A binder for this site on a phage head-tail connector protein from Bacilli had to solve a mixed chemical problem: covering a nonpolar patch of phenylalanine, proline and leucine while accommodating the charged side chains around it.

Target sequence: MAIQDRVFVRKPDIKPELLDELETTATDRIKLRLGVSTFPEELESIAVEVICAMHNKLYHEGIKTENVDTFSVAFVDDILKEYETDFARYLALKEKADNRNRGVLRFL

Starting minibinder, 79 residues: SPEEKARKALELYEAYIKLARKAVKAGGIKSPEERAEKFREFMKIYREKHRKELPPEVTEEIIDEMIEKAVEEVEREAQ

The two are predicted to dock like this:
Amino acid sequence: MAIQDRVFVRKPDIKPELLDELETTATDRIKLRLGVSTFPEELESIAVEVICAMHNKLYHEGIKTENVDTFSVAFVDDILKEYETDFARYLALKEKADNRNRGVLRFL
Amino acid sequence: SPEEKARKALELYEAYIKLARKAVKAGGIKSPEERAEKFREFMKIYREKHRKELPPEVTEEIIDEMIEKAVEEVEREAQ
């Protein structure tokens, strides 16, 4: 299932335009954190969890949905702190895969 | 304008209806009656959460009609 479909099942009260914005914000911040241009499929479950956490904070804190563009980087990054171990593991595995692909050249 | 706010509110409701139909279809429910029941559950959740955000031109009767029309499509969808 796509990221949005998985979020909807968990948050069926979500507004469609908010779902689009939260997905964009979460995936963009995660991509920036990881230094990648394409969102990695193996982290889609984390994106779902982050979007749900963002949505929870919006409604528990009474933030109006029309002000979503004013989300601070600190707001999203605070949520992402819970996933630092997962991000580190992903980067370590990616580095090993990249080194394996370049291993022949390194021994030249 | 009040007309533009009403139109945008209806567009957002139509967008939500599409999400809810997609979610019911993804659930793989084979019974038309069960699909309709699940769809109505999604619509009830959304209406209750967002009722106060609707402009007065978008009445409960208008929303009821949109939902009932969509239920017919949900009942016909096979997967």

All structures and binding changes came from a prediction model's assessment of each variant's interface, not from measurement. Each variant was built on the baseline, the best design so far, and compared with it. Edited residues always belong to the binder.

## Variant 1: K22Y

Lys22, in the binder's first helix, formed a salt bridge with target Asp5. With K22Y, computed binding went down sharply. The complex could no longer be placed reliably, perhaps because a bulky, neutral ring was a poor partner for the carboxylate.

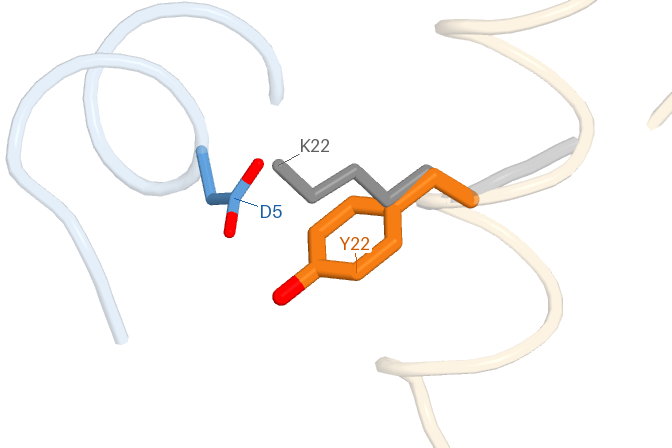
K22Y laid onto the baseline pose near target Asp5, with the old side chain gray, the new one orange and target residues blue. In every panel, a dashed line is a polar contact in that particular model; a bond that most other predictions lack is treated as absent in the text.

## Variant 2: L19Y

The binder's Leu19 nestled against Phe8, Pro16 and Leu19 of the target. L19Y was computed to be strongly unfavorable. No dependable arrangement emerged, and tyrosine may have been too large and polar for this patch.

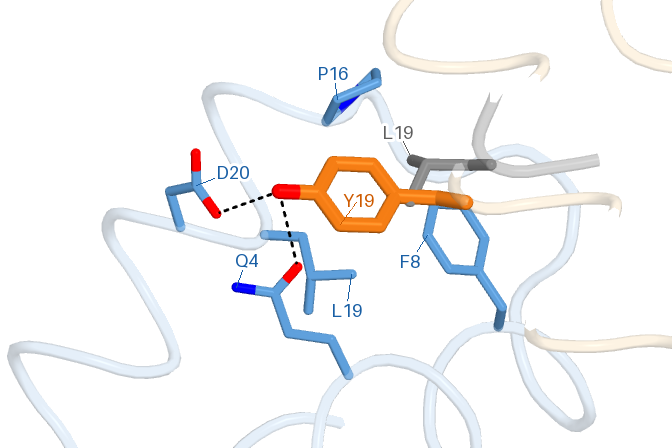
L19Y among target Gln4, Phe8, Pro16, Leu19 and Asp20.

## Variant 3: A23M

A23M lengthened a first-helix alanine that rested on target Phe8. Computed binding went down. The binder's placement became uncertain, possibly because there was room for little more than a methyl group.

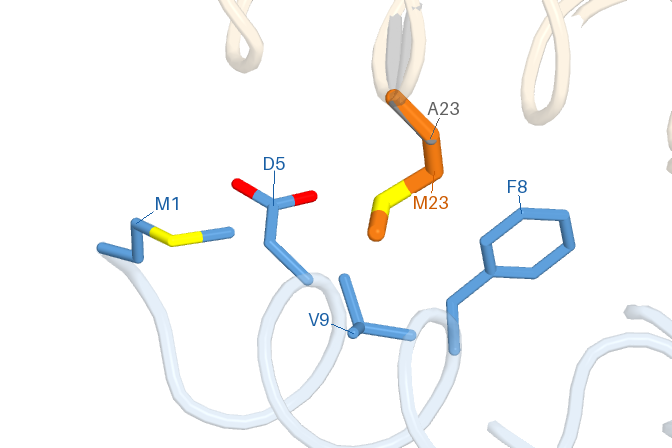
A23M laid onto the baseline pose, with target Met1, Asp5, Phe8 and Val9.

## Variant 4: A15V and H50Y

A15V enlarged an alanine touching target Pro16. H50Y replaced a second-helix histidine that hydrogen-bonded to the backbone of target Asp13 and lay against Lys15. Together they were computed to be highly unfavorable, leaving no convincing pose. Crowding or a lost hydrogen bond could have been responsible, but the edits were not separated.

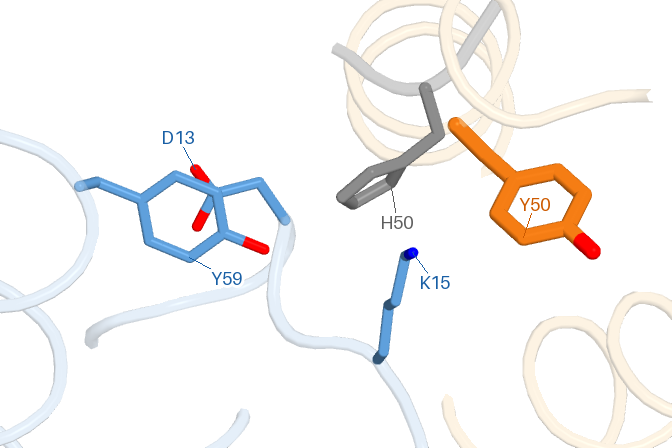
H50Y laid onto the baseline pose, with target Asp13, Lys15 and Tyr59.

## Variant 5: L12M and Y46Q

Binder Leu12 contacted target Glu17, while Tyr46 covered target Lys15 and Pro16. Combining L12M with Y46Q sent computed binding down. The structure was too uncertain to interpret, so losing the aromatic ring was only one possible cause.

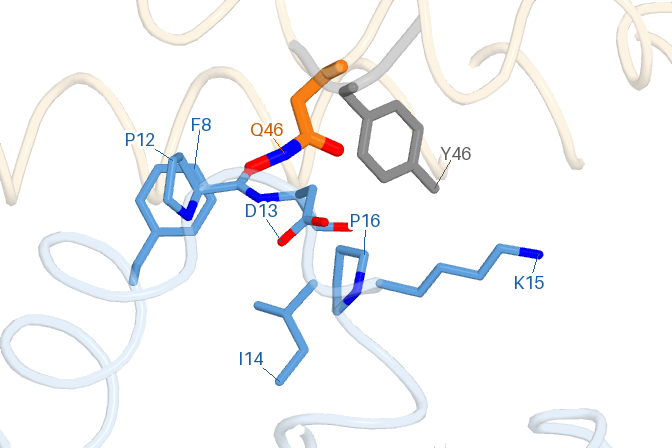
Y46Q near target Phe8 and the stretch from Pro12 to Pro16.

## Variant 6: A26L

Ala26, in the first helix, made no consistent target contact. A26L lowered computed binding steeply, and the starting design remained the baseline. Without a trustworthy pose, contacts could not explain the drop.

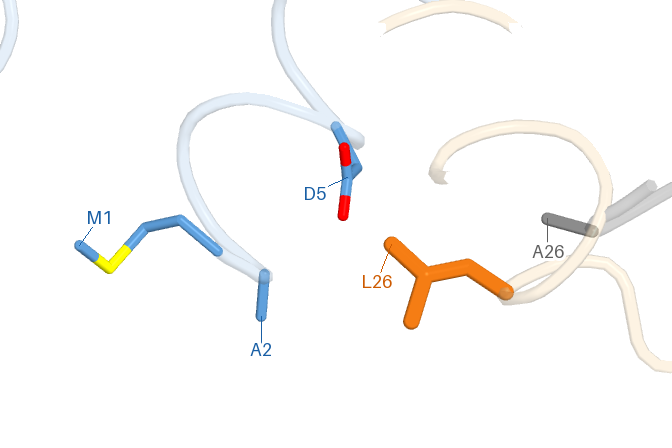
A26L beside target Met1, Ala2 and Asp5.

## Variant 7: K22R and F42Y

K22R changed the salt-bridge partner of target Asp5, and F42Y added a hydroxyl to a second-helix ring lying on target Phe8 and Pro12. The pair was computed to be favorable and became the baseline. Both residues kept their predecessors' contacts. Arginine's broader charged group or tyrosine's hydroxyl may have improved the fit, but neither could be credited alone.

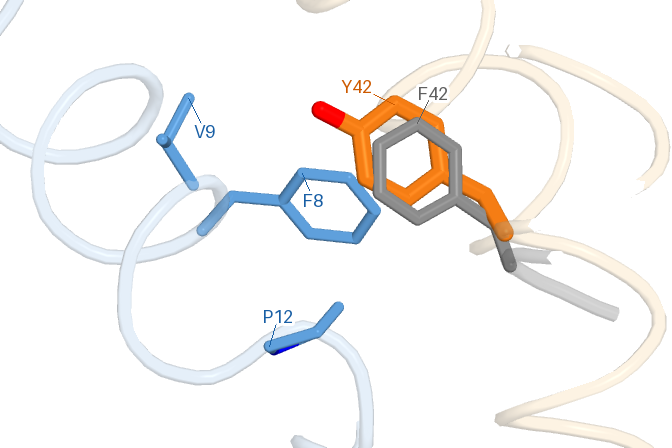
F42Y with target Phe8, Val9 and Pro12.

## Variant 8: L12E

L12E put an acid in place of the first-helix leucine touching target Glu17. Computed binding went up, and the edit was carried forward. Glu12 lay against target Lys15 and Pro16 and hydrogen-bonded to the Glu17 backbone. These gains apparently outweighed the nearby negative charge of Glu17 and some lost packing between binder Arg22 and target Asp5.

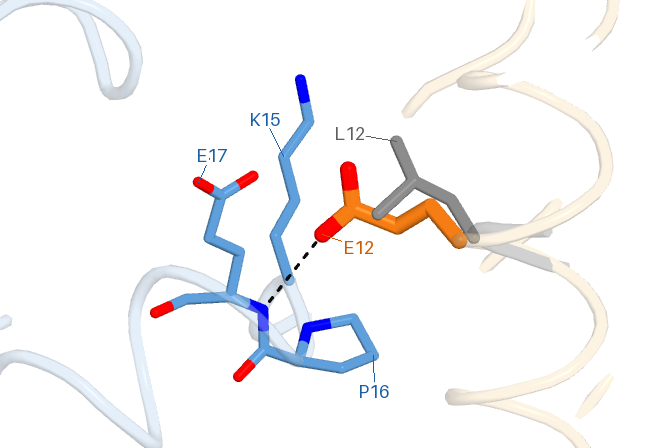
L12E with target Lys15, Pro16 and Glu17.

## Variant 9: K49E

In the baseline, second-helix Lys49 formed a salt bridge with target Asp13. Reversing its charge with K49E left computed binding about level, and the edit was not kept. The binder adopted a different pose, with Glu49 grazing target Leu34, Gly35 and Leu91, so the tie did not show that the bridge was dispensable in the original one.

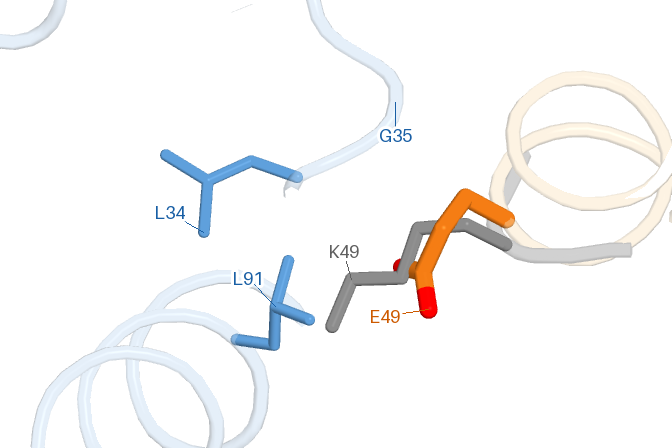
K49E near target Leu34, Gly35 and Leu91, with the old binder laid onto the new pose.

## Variant 10: Y16H

Binder Tyr16 leaned on target Phe8 and Pro16 and hydrogen-bonded to the Pro12 backbone. Y16H was computed to be roughly neutral, so tyrosine stayed. Histidine preserved those interactions, suggesting that a smaller ring with a hydrogen-bond donor could serve. Elsewhere, gains such as a salt bridge from binder Glu12 to target Lys15 came with reduced packing on target Pro16.

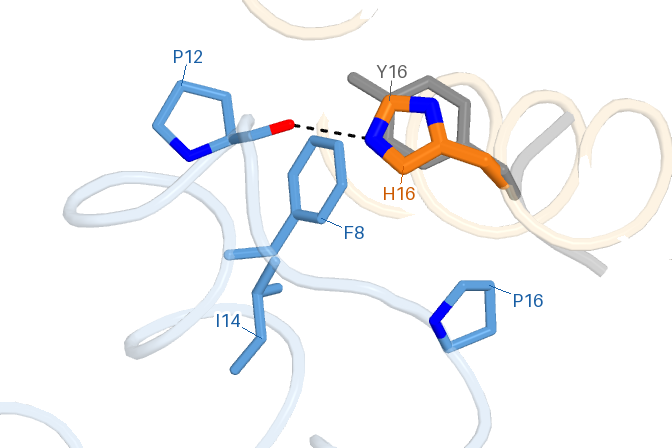
Y16H with target Phe8, Pro12, Ile14 and Pro16.

## Variant 11: A20V

A20V added bulk to a first-helix alanine that only brushed target Phe8. Computed binding fell far below the baseline. The pose changed, leaving Val20 in faint contact with target Leu32. A branched side chain probably did not fit the original arrangement, and valine also suits helices less well than alanine.

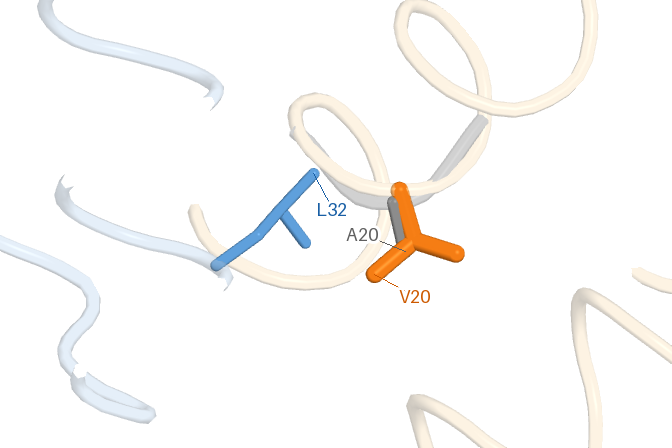
A20V near target Leu32, with the old binder laid onto the new pose.

## Variant 12: R22H and I45Y

Binder Arg22 paired with target Asp5, and Ile45 sat against target Pro12 and Asp13. R22H with I45Y made little difference to computed binding, and neither was retained. In an altered pose, His22 had no regular partner, while Tyr45 hydrogen-bonded to target Arg33 and touched Leu34 and Gly35. The new contacts may have offset the lost ones.

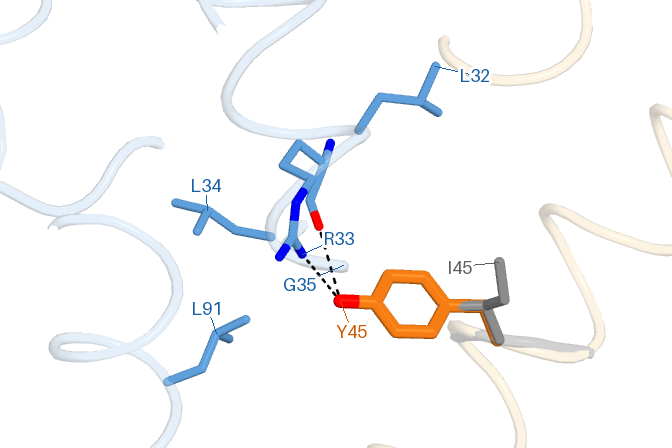
I45Y near target Arg33, Leu34 and Gly35, with the old binder laid onto the new pose.

## Variant 13: H50R

H50R replaced the histidine that bonded to the target's Asp13 backbone and rested on Lys15. The edit was computed to be unfavorable. Arginine kept both contacts but put a positive charge near Lys15, a likely source of repulsion. Binder Tyr46 and Lys49 also lost their packing on target Lys15 and Asp13, respectively.

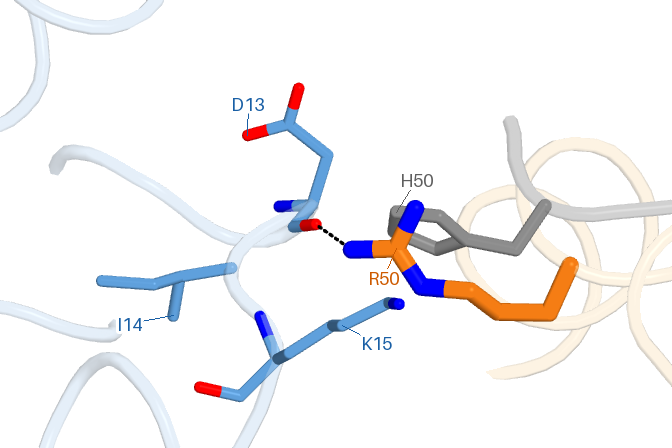
H50R with target Asp13, Ile14 and Lys15.

## Variant 14: E53N

Glu53, in the second helix, made a salt bridge with target Lys15. Computed binding held about steady with E53N, which was not adopted. Asn53 scarcely reached the lysine, suggesting that the bridge contributed little, as is common for ion pairs exposed to water.

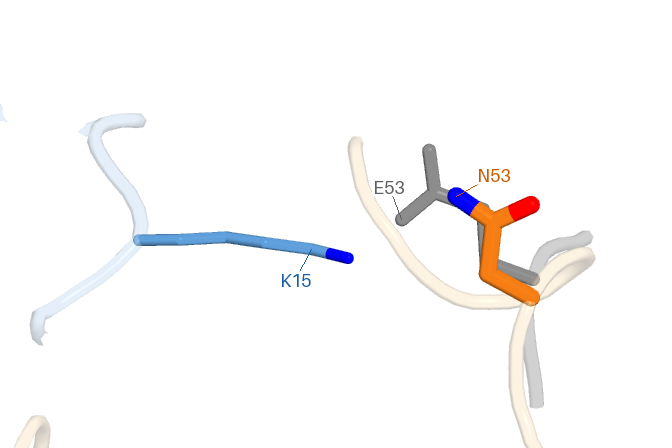
E53N beside target Lys15.

## Variant 15: Y16R

Y16R exchanged the ring that contacted target Phe8, Pro16 and the Pro12 backbone for a flexible, charged chain. Computed binding went down markedly, and no reliable pose remained. Given that histidine was tolerated, this position seemed to need a ring against the nonpolar surface.

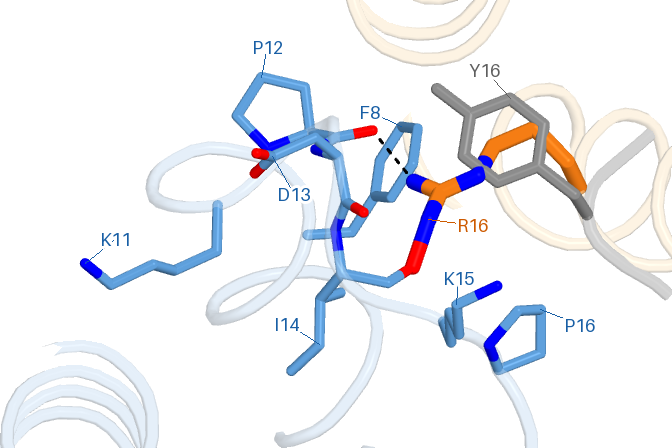
Y16R with target Phe8 and the stretch from Lys11 to Pro16.

## Variant 16: L19R and H50L

L19R altered the leucine touching target Phe8, Pro16 and Leu19, while H50L removed the histidine contacting target Asp13 and Lys15. The combination was computed to be unfavorable. Arg19 gained a hydrogen bond to target Gln4 and a salt bridge with Asp5 but left Pro16. Leu50 lost the backbone bond and hardly met Lys15. The new polar contacts apparently did not repay the losses, although each edit's share was unknown.

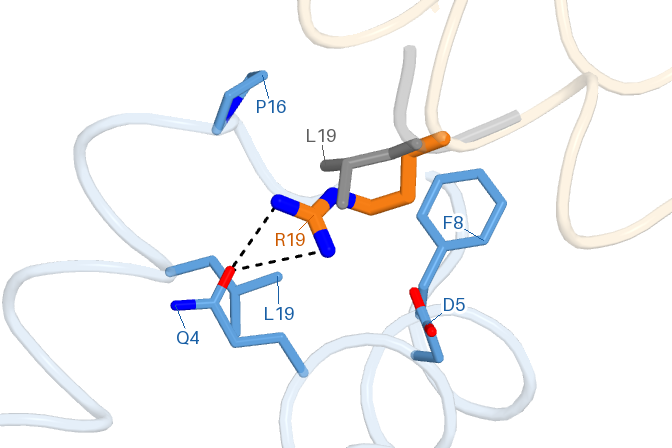
L19R among target Gln4, Asp5, Phe8, Pro16 and Leu19.

## Variant 17: G27L

Gly27, in the first helix, had no lasting contact with the target. With G27L, computed binding went up, giving a new baseline. Leu27 only skimmed target Met1 and Val9, but binder Arg22 gained a hydrogen bond to target Gln4 and packing on Asp5, and binder Ala26 reached Met1. Binder Tyr46 lost touch with target Pro16. Replacing flexible glycine may have steadied the helix and settled its neighbors against the target.

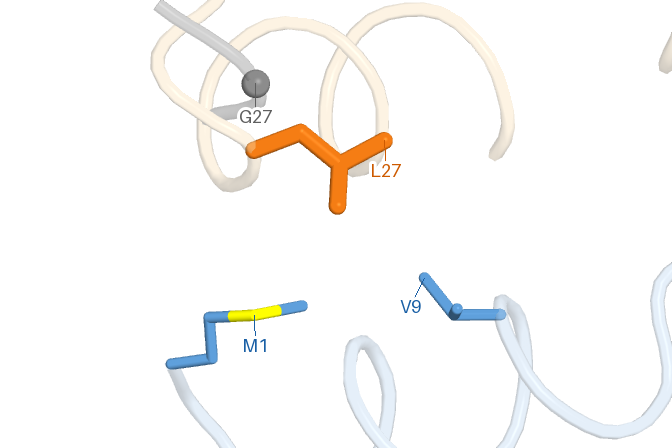
G27L with target Met1 and Val9.

## Variant 18: Y46I

Y46I shortened the second-helix residue lying along target Lys15. It was computed to be unfavorable. Ile46 contacted target Phe8 instead, while binder Tyr16 lost both its Phe8 contact and its bond to the Pro12 backbone. That disruption probably outweighed a new salt bridge from binder Glu12 to target Lys15.

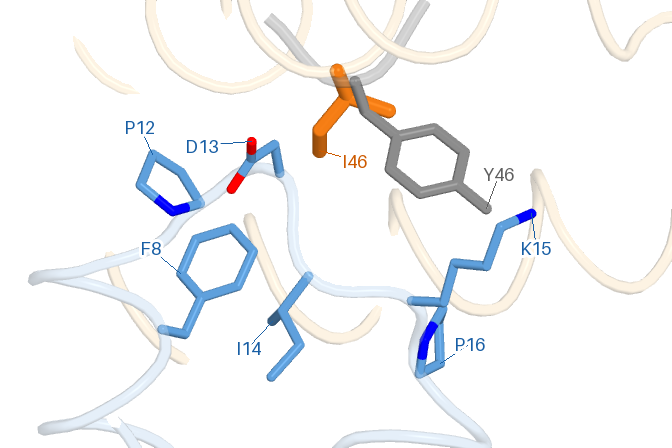
Y46I near target Phe8 and the stretch from Pro12 to Pro16.

## What the predictions favored

The best design overall was variant 17, carrying L12E, K22R, G27L and F42Y. Its computed binding was far above that of the start, and its interface was predicted with confidence.

Final sequence: SPEEKARKALEEYEAYIKLARRAVKALGIKSPEERAEKFREYMKIYREKHRKELPPEVTEEIIDEMIEKAVEEVEREAQ

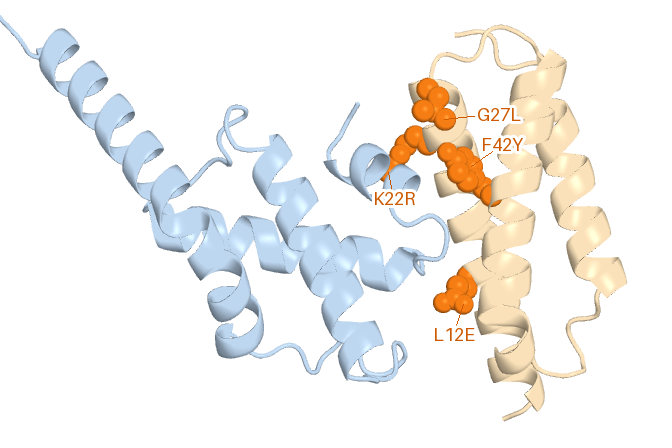
The final complex, with the target pale blue, the binder pale orange and side chains that differ from the start as orange spheres.

The predictions favored a close-fitting core over target Phe8, Pro12 and Pro16. On the binder, that meant leucine at 19, a hydrogen-bonding ring at 16 and an aromatic residue at 42, with small alanines retained at 15, 20, 23 and 26. Leucine was preferred to glycine at 27.

Around the core, they favored binder Arg22 facing target Asp5, Tyr46 along target Lys15, and Glu12 and His50 as polar partners for the target's Asp13 to Glu17 stretch. The charge at binder position 53 mattered little, and changes of pose left the preferences at 45 and 49 unsettled.

The predictions argued against enlarging binder positions 19, 20, 23 or 26, placing tyrosine at 22, removing the rings at 16 or 46, and setting a positive charge at 50 beside target Lys15.